Engineer: The target is the cysteine-rich domain-containing protein from Lactonifactor longoviformis.

Target sequence: MKILFASGCALRNYKPELVNRMTSFLTEAGIIDGTYEICCKSGQTIDEETILIDCCPGCSYKFEIYPNVKVVSLWKVLLNSDFPFPNYNGRMMTIHDTCHARKRNSTEMQDTARELCGRMNITLIEPLKTRDETPCCGGCAKDYETRKKMAIHRAGQLPVKDVVLYCTGCTRSFSITETVPHHLLDLLFEEETDGLTVIR

Starting minibinder: NSDEDRRFEFLRSSIASLFFRMINAKDSSGQRRAALERYRAIDRELEEAERNASSPERRRRYRRFRRRLRYLFLIFALIREQQRKKRQ

The predicted pose of the binder on its target:
Amino acid sequence: MKILFASGCALRNYKPELVNRMTSFLTEAGIIDGTYEICCKSGQTIDEETILIDCCPGCSYKFEIYPNVKVVSLWKVLLNSDFPFPNYNGRMMTIHDTCHARKRNSTEMQDTARELCGRMNITLIEPLKTRDETPCCGGCAKDYETRKKMAIHRAGQLPVKDVVLYCTGCTRSFSITETVPHHLLDLLFEEETDGLTVIR
Amino acid sequence: NSDEDRRFEFLRSSIASLFFRMINAKDSSGQRRAALERYRAIDRELEEAERNASSPERRRRYRRFRRRLRYLFLIFALIREQQRKKRQ
């Protein structure tokens, strides 16, 4: 049996250097045997008994169809590890819950994101519409004008400009608004979120 | 020495057996208690082996193995909890 880190292709394309830094932590801690770099959309099977540690909200349900594969959240693994969490000194941010959280295991994914923020000493100011009531940010819309309108509408509902995100699609949508997006992976490594990289 | 290396391989095999059982067993309170007790027993043996290691090199090997055992047990507990919640 192998334990592999599966970051997903979206994060690998976004910031391969941060994916590599996370891989180094997990390897040195003795948590993983390696990485799984094959895209979840490839349809390629996994024949060996495998545990995938994932962090992409859109990937995990595709891996679950393989009978030899178990999936566990990177975020939950980190919360129960010796990861050197940064301290944001009570900095106020809001949060936007991805529509992928509603499709998968919404309460657990939503809770875990908030627990990470607490662990990093971020003061979360919840939007009025939150969790399963969260309006779509436009990340799944086919055309740019619809995406833009939805993103601006949601941004106007947020209590502060700094918004925590755990989906690259949401990061792309908020990057065209007046908000300051913060992807969880970036926060973990004290990096600024680069919205221009994810717009492609 | 060869006796210490045999003990290490026995402990490695015991850990693999524990996790194989955790994957294939139905999740019940009795099986969870048995798994936790088995985990604690293996960890106590590793702690003793670490304390009595014949060299600093072997002591570090046991310490790393205890860390891996802890994370493997944690990961299986997380997988079980996620599966329970998804059945909603």

All structures and binding outcomes here are computed predictions, with no measurements behind them.

For the first trial, summarise the binding consequence of the binder edits p.Tyr71Val and p.Ile79Val.

Analyst: Reduced binding is predicted. On binder helix 3, Tyr71 rests against target Ile31 and Ser81 and hydrogen-bonds to the Asp82 backbone, while binder Ile79 meets target Ile51 and Lys70. Valines may be too short for these surfaces, but the variant has no reliable pose.

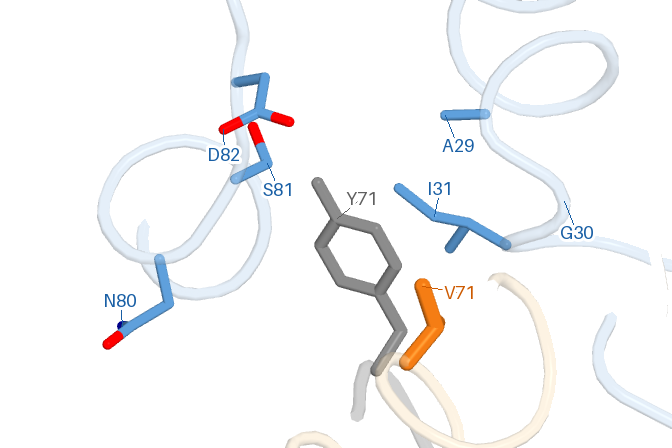
The p.Tyr71Val edit, with the old side chain gray, the new one orange, and target residues including Ile31, Ser81 and Asp82 blue. The close-ups each come from a single predicted structure, whose polar contacts are dashed; the description keeps to bonds found in a majority of the models.

Engineer: Estimate whether p.Arg70Trp with p.Tyr71Phe improves, impairs or maintains binding.

Analyst: It likely impairs binding severely. Binder Arg70 gives up the charge that pairs with target Asp82, and binder Tyr71 loses its hydroxyl. The variant cannot be placed with confidence, so neither edit can be singled out.

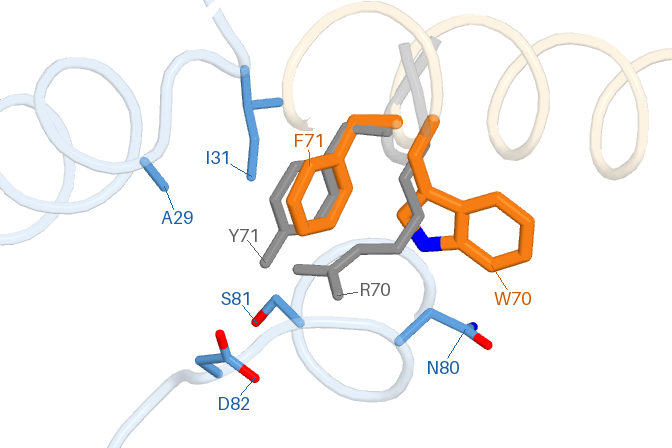
The p.Arg70Trp and p.Tyr71Phe edits beside target Ile31, Asn80 and Asp82.

Engineer: If the binder carried p.Asn1Pro and p.Arg70Tyr, would binding get stronger?

Analyst: Yes, it is predicted to strengthen, and this becomes the baseline. Binder Tyr70 hydrogen-bonds to the target's Asn80 backbone, replacing the Asp82 salt bridge. Binder Arg68 gains a bond to the target's Ile31 backbone, while binder Tyr71 loses its hydrogen bond, which thus seems dispensable. Binder position 1 makes no lasting contact either way, though proline could act indirectly.

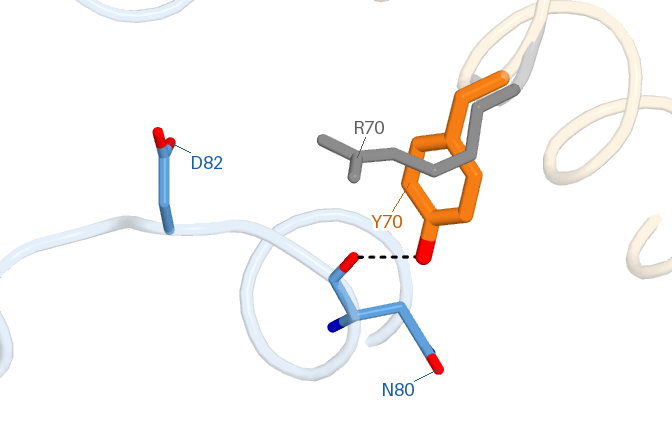
The p.Arg70Tyr edit near target Asn80 and Asp82.

Engineer: Is binding gained or reduced with p.Ile75Thr and p.Ile79Val?

Analyst: Greatly reduced, in the prediction. On binder helix 3, Ile75 lies against target Ile3 and Ile51, and Ile79 against target Ile51, Lys70 and Val72. No dependable pose emerges, but smaller side chains, one polar, probably cover this greasy patch poorly.

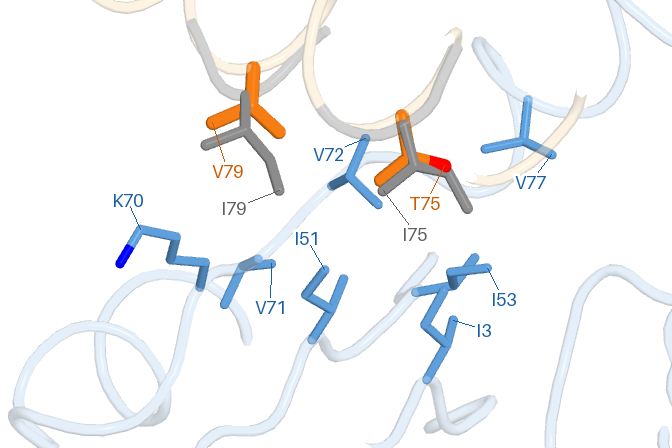
The p.Ile75Thr and p.Ile79Val variant laid onto the earlier pose, with target Ile3, Ile51 and Val72.

Engineer: Summarise the effect of p.Leu74Val with p.Lys85Arg.

Analyst: Enhanced binding is predicted, and both edits carry forward. Near the end of binder helix 3, Lys85 pairs with target Glu108. Arginine instead lies against that glutamate and bridges to target Asp111, still near the like charge of target Lys76. Its broader charged group may help, but binder Val74 also changes the fit, only grazing target Asn80 where leucine packs against it.

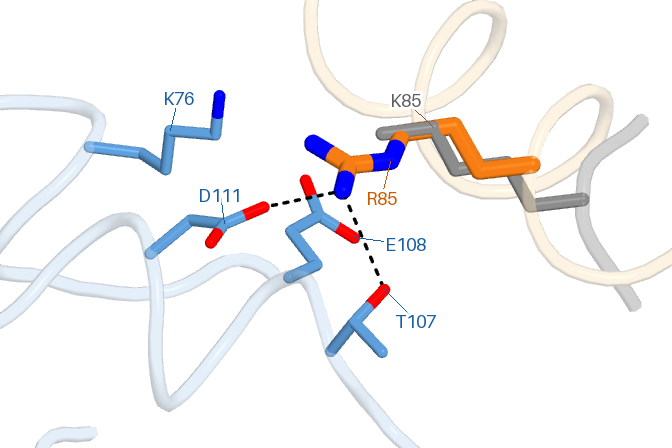
The p.Lys85Arg edit among target Lys76, Glu108 and Asp111.

Engineer: Estimate how p.Phe20Glu with p.Leu78Glu affects binding.

Analyst: It likely impairs binding badly. Phe20, on binder helix 1, contacts target Met1, Glu49, Ile51 and Lys70. Leu78, on binder helix 3, nestles against target Val72, Lys76 and Val77. Burying carboxylates there could be costly, although there is no trustworthy pose to show it.

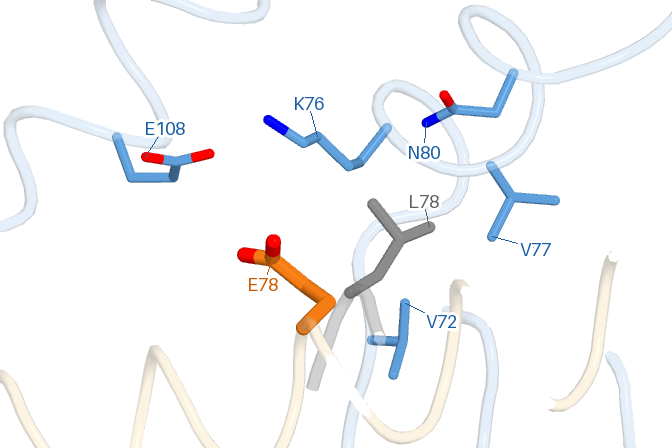
The p.Leu78Glu edit facing target Val72, Lys76 and Val77.

Engineer: Would p.Leu72Arg and p.Leu78Phe make binding stronger?

Analyst: No, it is expected to weaken instead. Binder Leu72 only brushes target Met1 and Ile3, whereas arginine engages both and bridges to target Asp33. However, binder Arg12 loses its own bridge to that aspartate, and binder Phe78 misses target Val77, which leucine reaches. The ring may fit less well, and the new bridge may merely replace an old one.

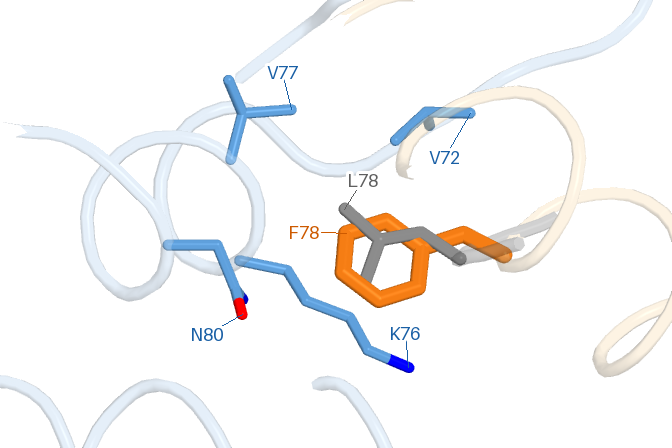
The p.Leu78Phe edit beside target Val72, Lys76 and Val77.

Engineer: Is binding gained or reduced with p.Phe20Asp and p.Phe76Trp?

Analyst: Neither; predicted binding is about unchanged, and the baseline stays. Binder Asp20 just grazes target Met1, and binder Trp76 loses phenylalanine's contacts with target Met1 and Ile51. Meanwhile binder Phe19 settles onto target Ile3 and Ile51, and binder Ile23 onto target Met1, which may compensate.

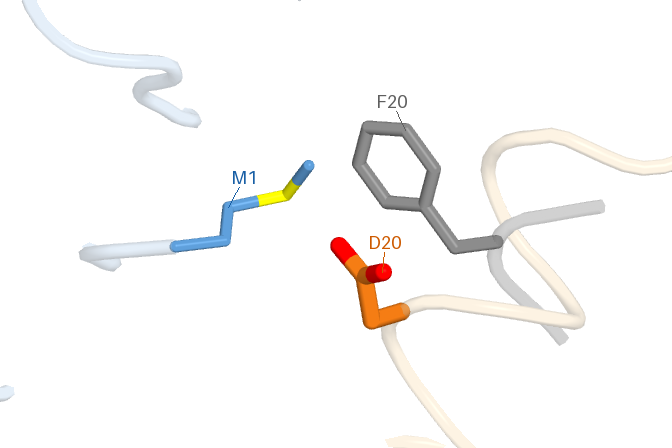
The p.Phe20Asp edit near target Met1, with the old binder laid onto the new pose.

Engineer: Summarise the binding consequence of p.Ile23Val with p.Asn24Asp.

Analyst: Modelled binding is enhanced, making this the baseline. In the loop after binder helix 1, Asp24 turns asparagine's hydrogen bond with target Lys70 into a salt bridge. Binder Val23 leans on that lysine as isoleucine does. Charge pairing is a plausible cause, though the edits are not separated.

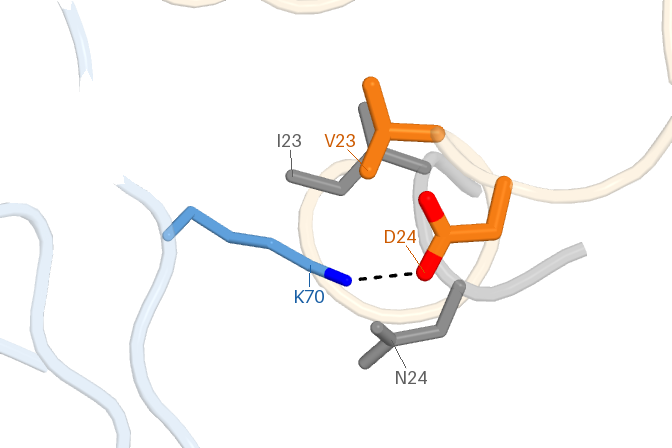
The p.Ile23Val and p.Asn24Asp edits around target Lys70.

Engineer: Estimate whether p.Tyr71His with p.Phe76Tyr improves, impairs or maintains binding.

Analyst: It likely impairs binding. Binder His71 keeps tyrosine's contacts with target Ile31 and Ser81 but loses Ala29, and binder Tyr76 comes away from target Ile51. Both rings are more polar than before, which may suit these surfaces less.

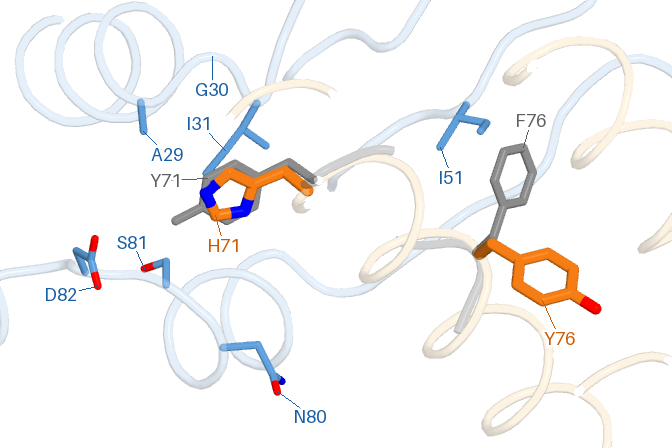
The p.Tyr71His and p.Phe76Tyr edits with target Ala29, Ile31, Ile51 and Ser81.

Engineer: If the binder carried p.Phe20Arg and p.Tyr71Phe, would it bind more strongly?

Analyst: No, computed binding weakens sharply. Binder Arg20 abandons phenylalanine's broad contact with target residues 49 to 51 and 68 to 70, and binder Val23 and Asp24 both release target Lys70. Repulsion between arginine and that lysine could contribute. Binder Phe71 also loses target Ala29.

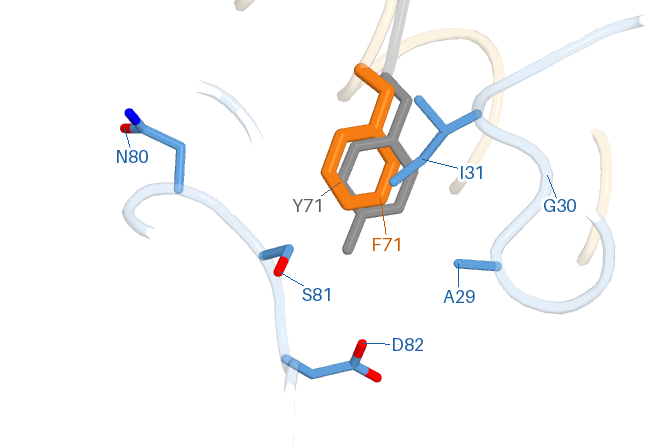
The p.Tyr71Phe edit near target Ala29, Ile31 and Ser81.

Engineer: Is binding gained or reduced with p.Phe10Ala, p.Phe19Leu and p.Glu50Ile?

Analyst: Gained, by prediction, and all three join the baseline. These positions, on binder helices 1 and 2, have no persistent target contact before or after. Binder Gln82 newly meets target Glu108, but the contacts do not really explain the gain.

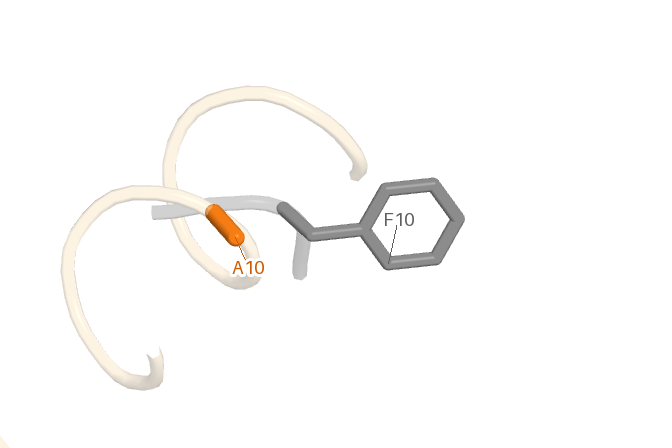
The p.Phe10Ala edit, with no target residue close enough to draw.

Engineer: Summarise what p.Asp24His with p.Arg64Lys does to binding.

Analyst: Much reduced binding is predicted. Binder His24 loses the salt bridge to target Lys70, and Lys64 on binder helix 3 lacks arginine's hydrogen bond to the target's Thr27 backbone. Binder Phe20 also leaves target Met1, Glu49 and Thr50, suggesting that one or both polar links help seat it.

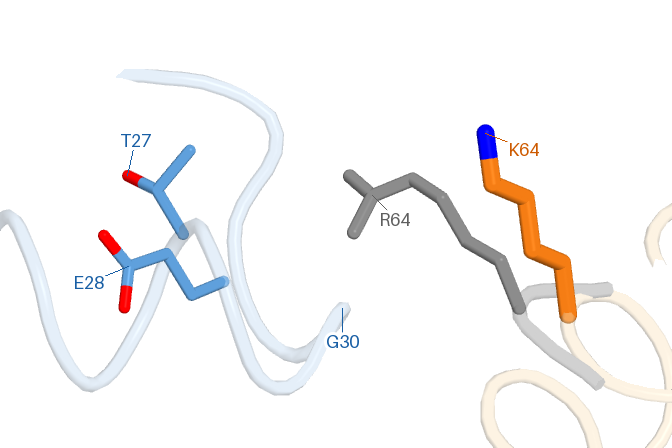
The p.Arg64Lys edit beside target Thr27, Glu28 and Gly30.

Engineer: Estimate the effect of p.Arg58Ala with p.Phe65Leu.

Analyst: It likely impairs binding greatly. Neither position on binder helix 3 holds the target before or after, yet binder Phe20 again loses target Met1, Glu49 and Thr50. The original residues may support the binder's fold, but the contacts leave the cause open.

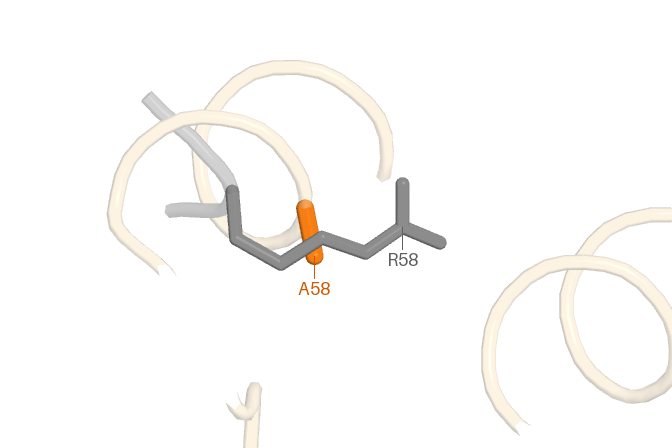
The p.Arg58Ala edit, with no target residue within drawing range.

Engineer: Would binding get stronger with p.Arg67Trp and p.Tyr71Leu?

Analyst: No, it is predicted to be far weaker. Binder Trp67 preserves arginine's hydrogen bond to the target's Ala29 backbone, but neighbouring binder Arg68 loses its bridge to target Asp33. Binder Leu71 retains target Ile31 without Ser81, perhaps because it cannot span both as a ring does.

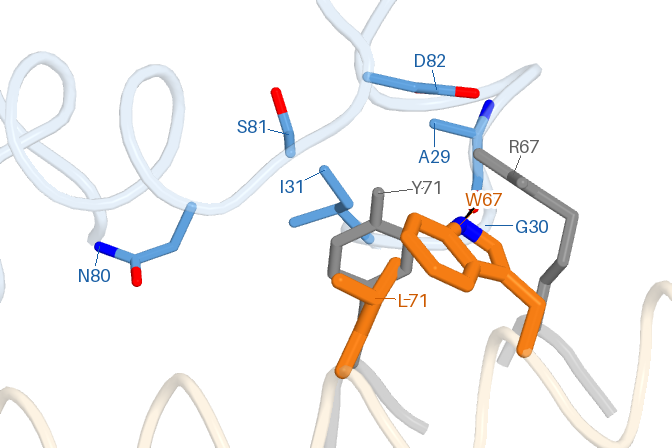
The p.Arg67Trp and p.Tyr71Leu edits near target Ala29, Ile31 and Ser81.

Engineer: Is binding gained or reduced with p.Phe20Lys and p.Asp24His?

Analyst: Heavily reduced, as modelled. Binder Lys20 keeps none of phenylalanine's packing, binder His24 forfeits the bridge to target Lys70, and binder Val23 loses that lysine too. Adding positive charge while removing negative charge probably makes this region a poor partner for it.

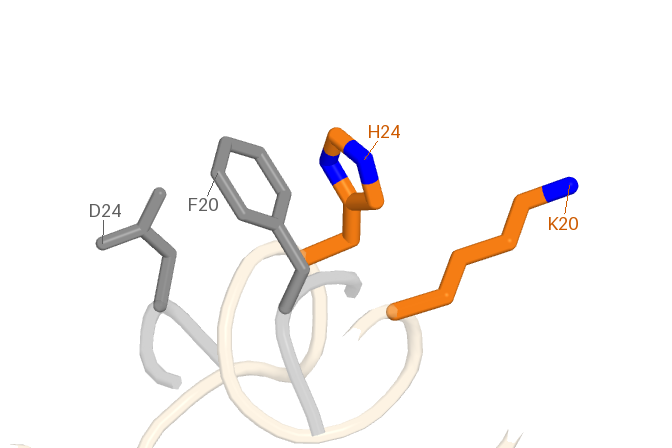
The p.Phe20Lys and p.Asp24His edits, with the old binder laid onto the new pose and no target residue close enough to draw.

Engineer: Which design comes out best overall?

Analyst: The baseline carrying p.Asn1Pro, p.Phe10Ala, p.Phe19Leu, p.Ile23Val, p.Asn24Asp, p.Glu50Ile, p.Arg70Tyr, p.Leu74Val and p.Lys85Arg. It is predicted to bind far better than the start, with a confidently modelled interface.

Final sequence: PSDEDRRFEALRSSIASLLFRMVDAKDSSGQRRAALERYRAIDRELEEAIRNASSPERRRRYRRFRRRLYYLFVIFALIREQQRRKRQ

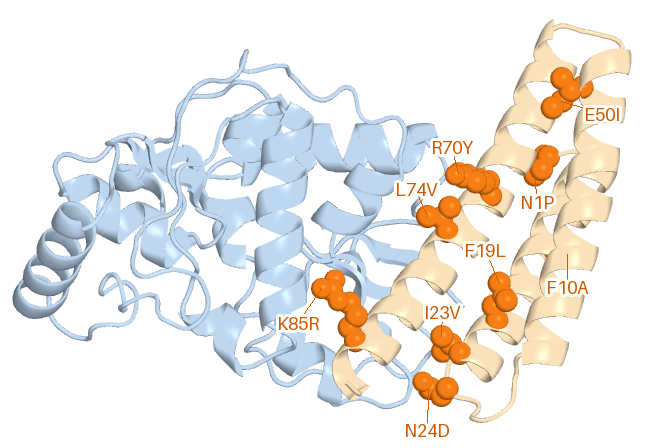
The whole final complex, with the target pale blue, the binder pale orange and side chains differing from the start as orange spheres.

Engineer: What does this target want from a binder?

Analyst: The predictions favor a hydrophobic face on binder helix 3, where Ile75, Phe76, Leu78 and Ile79 cover target Met1, Ile3, Ile51, Val72 and Val77. Aromatic rings flank it, with binder Tyr71 across target Ile31 and Ser81, and binder Phe20 over target Ile51 and Lys70.

Around the rim they favor complementary charges, pairing binder Asp24 with target Lys70, binder Arg12 and Arg68 with target Asp33, binder Arg85 with target Asp111, and binder Lys86 with target Glu64. Binder Arg64, Arg67 and Gln82 supply hydrogen bonds to the target's backbone.

They disfavor shrinking the hydrophobic face or making it polar, replacing binder Tyr71 or Asp24, and placing positive charge at binder position 20, although aspartate there is tolerated in one variant with rearranged packing. Residues without target contacts, such as binder Arg58 and Phe65, are not automatically safe to change. Because every trial combines edits, each preference at a single position remains an inference.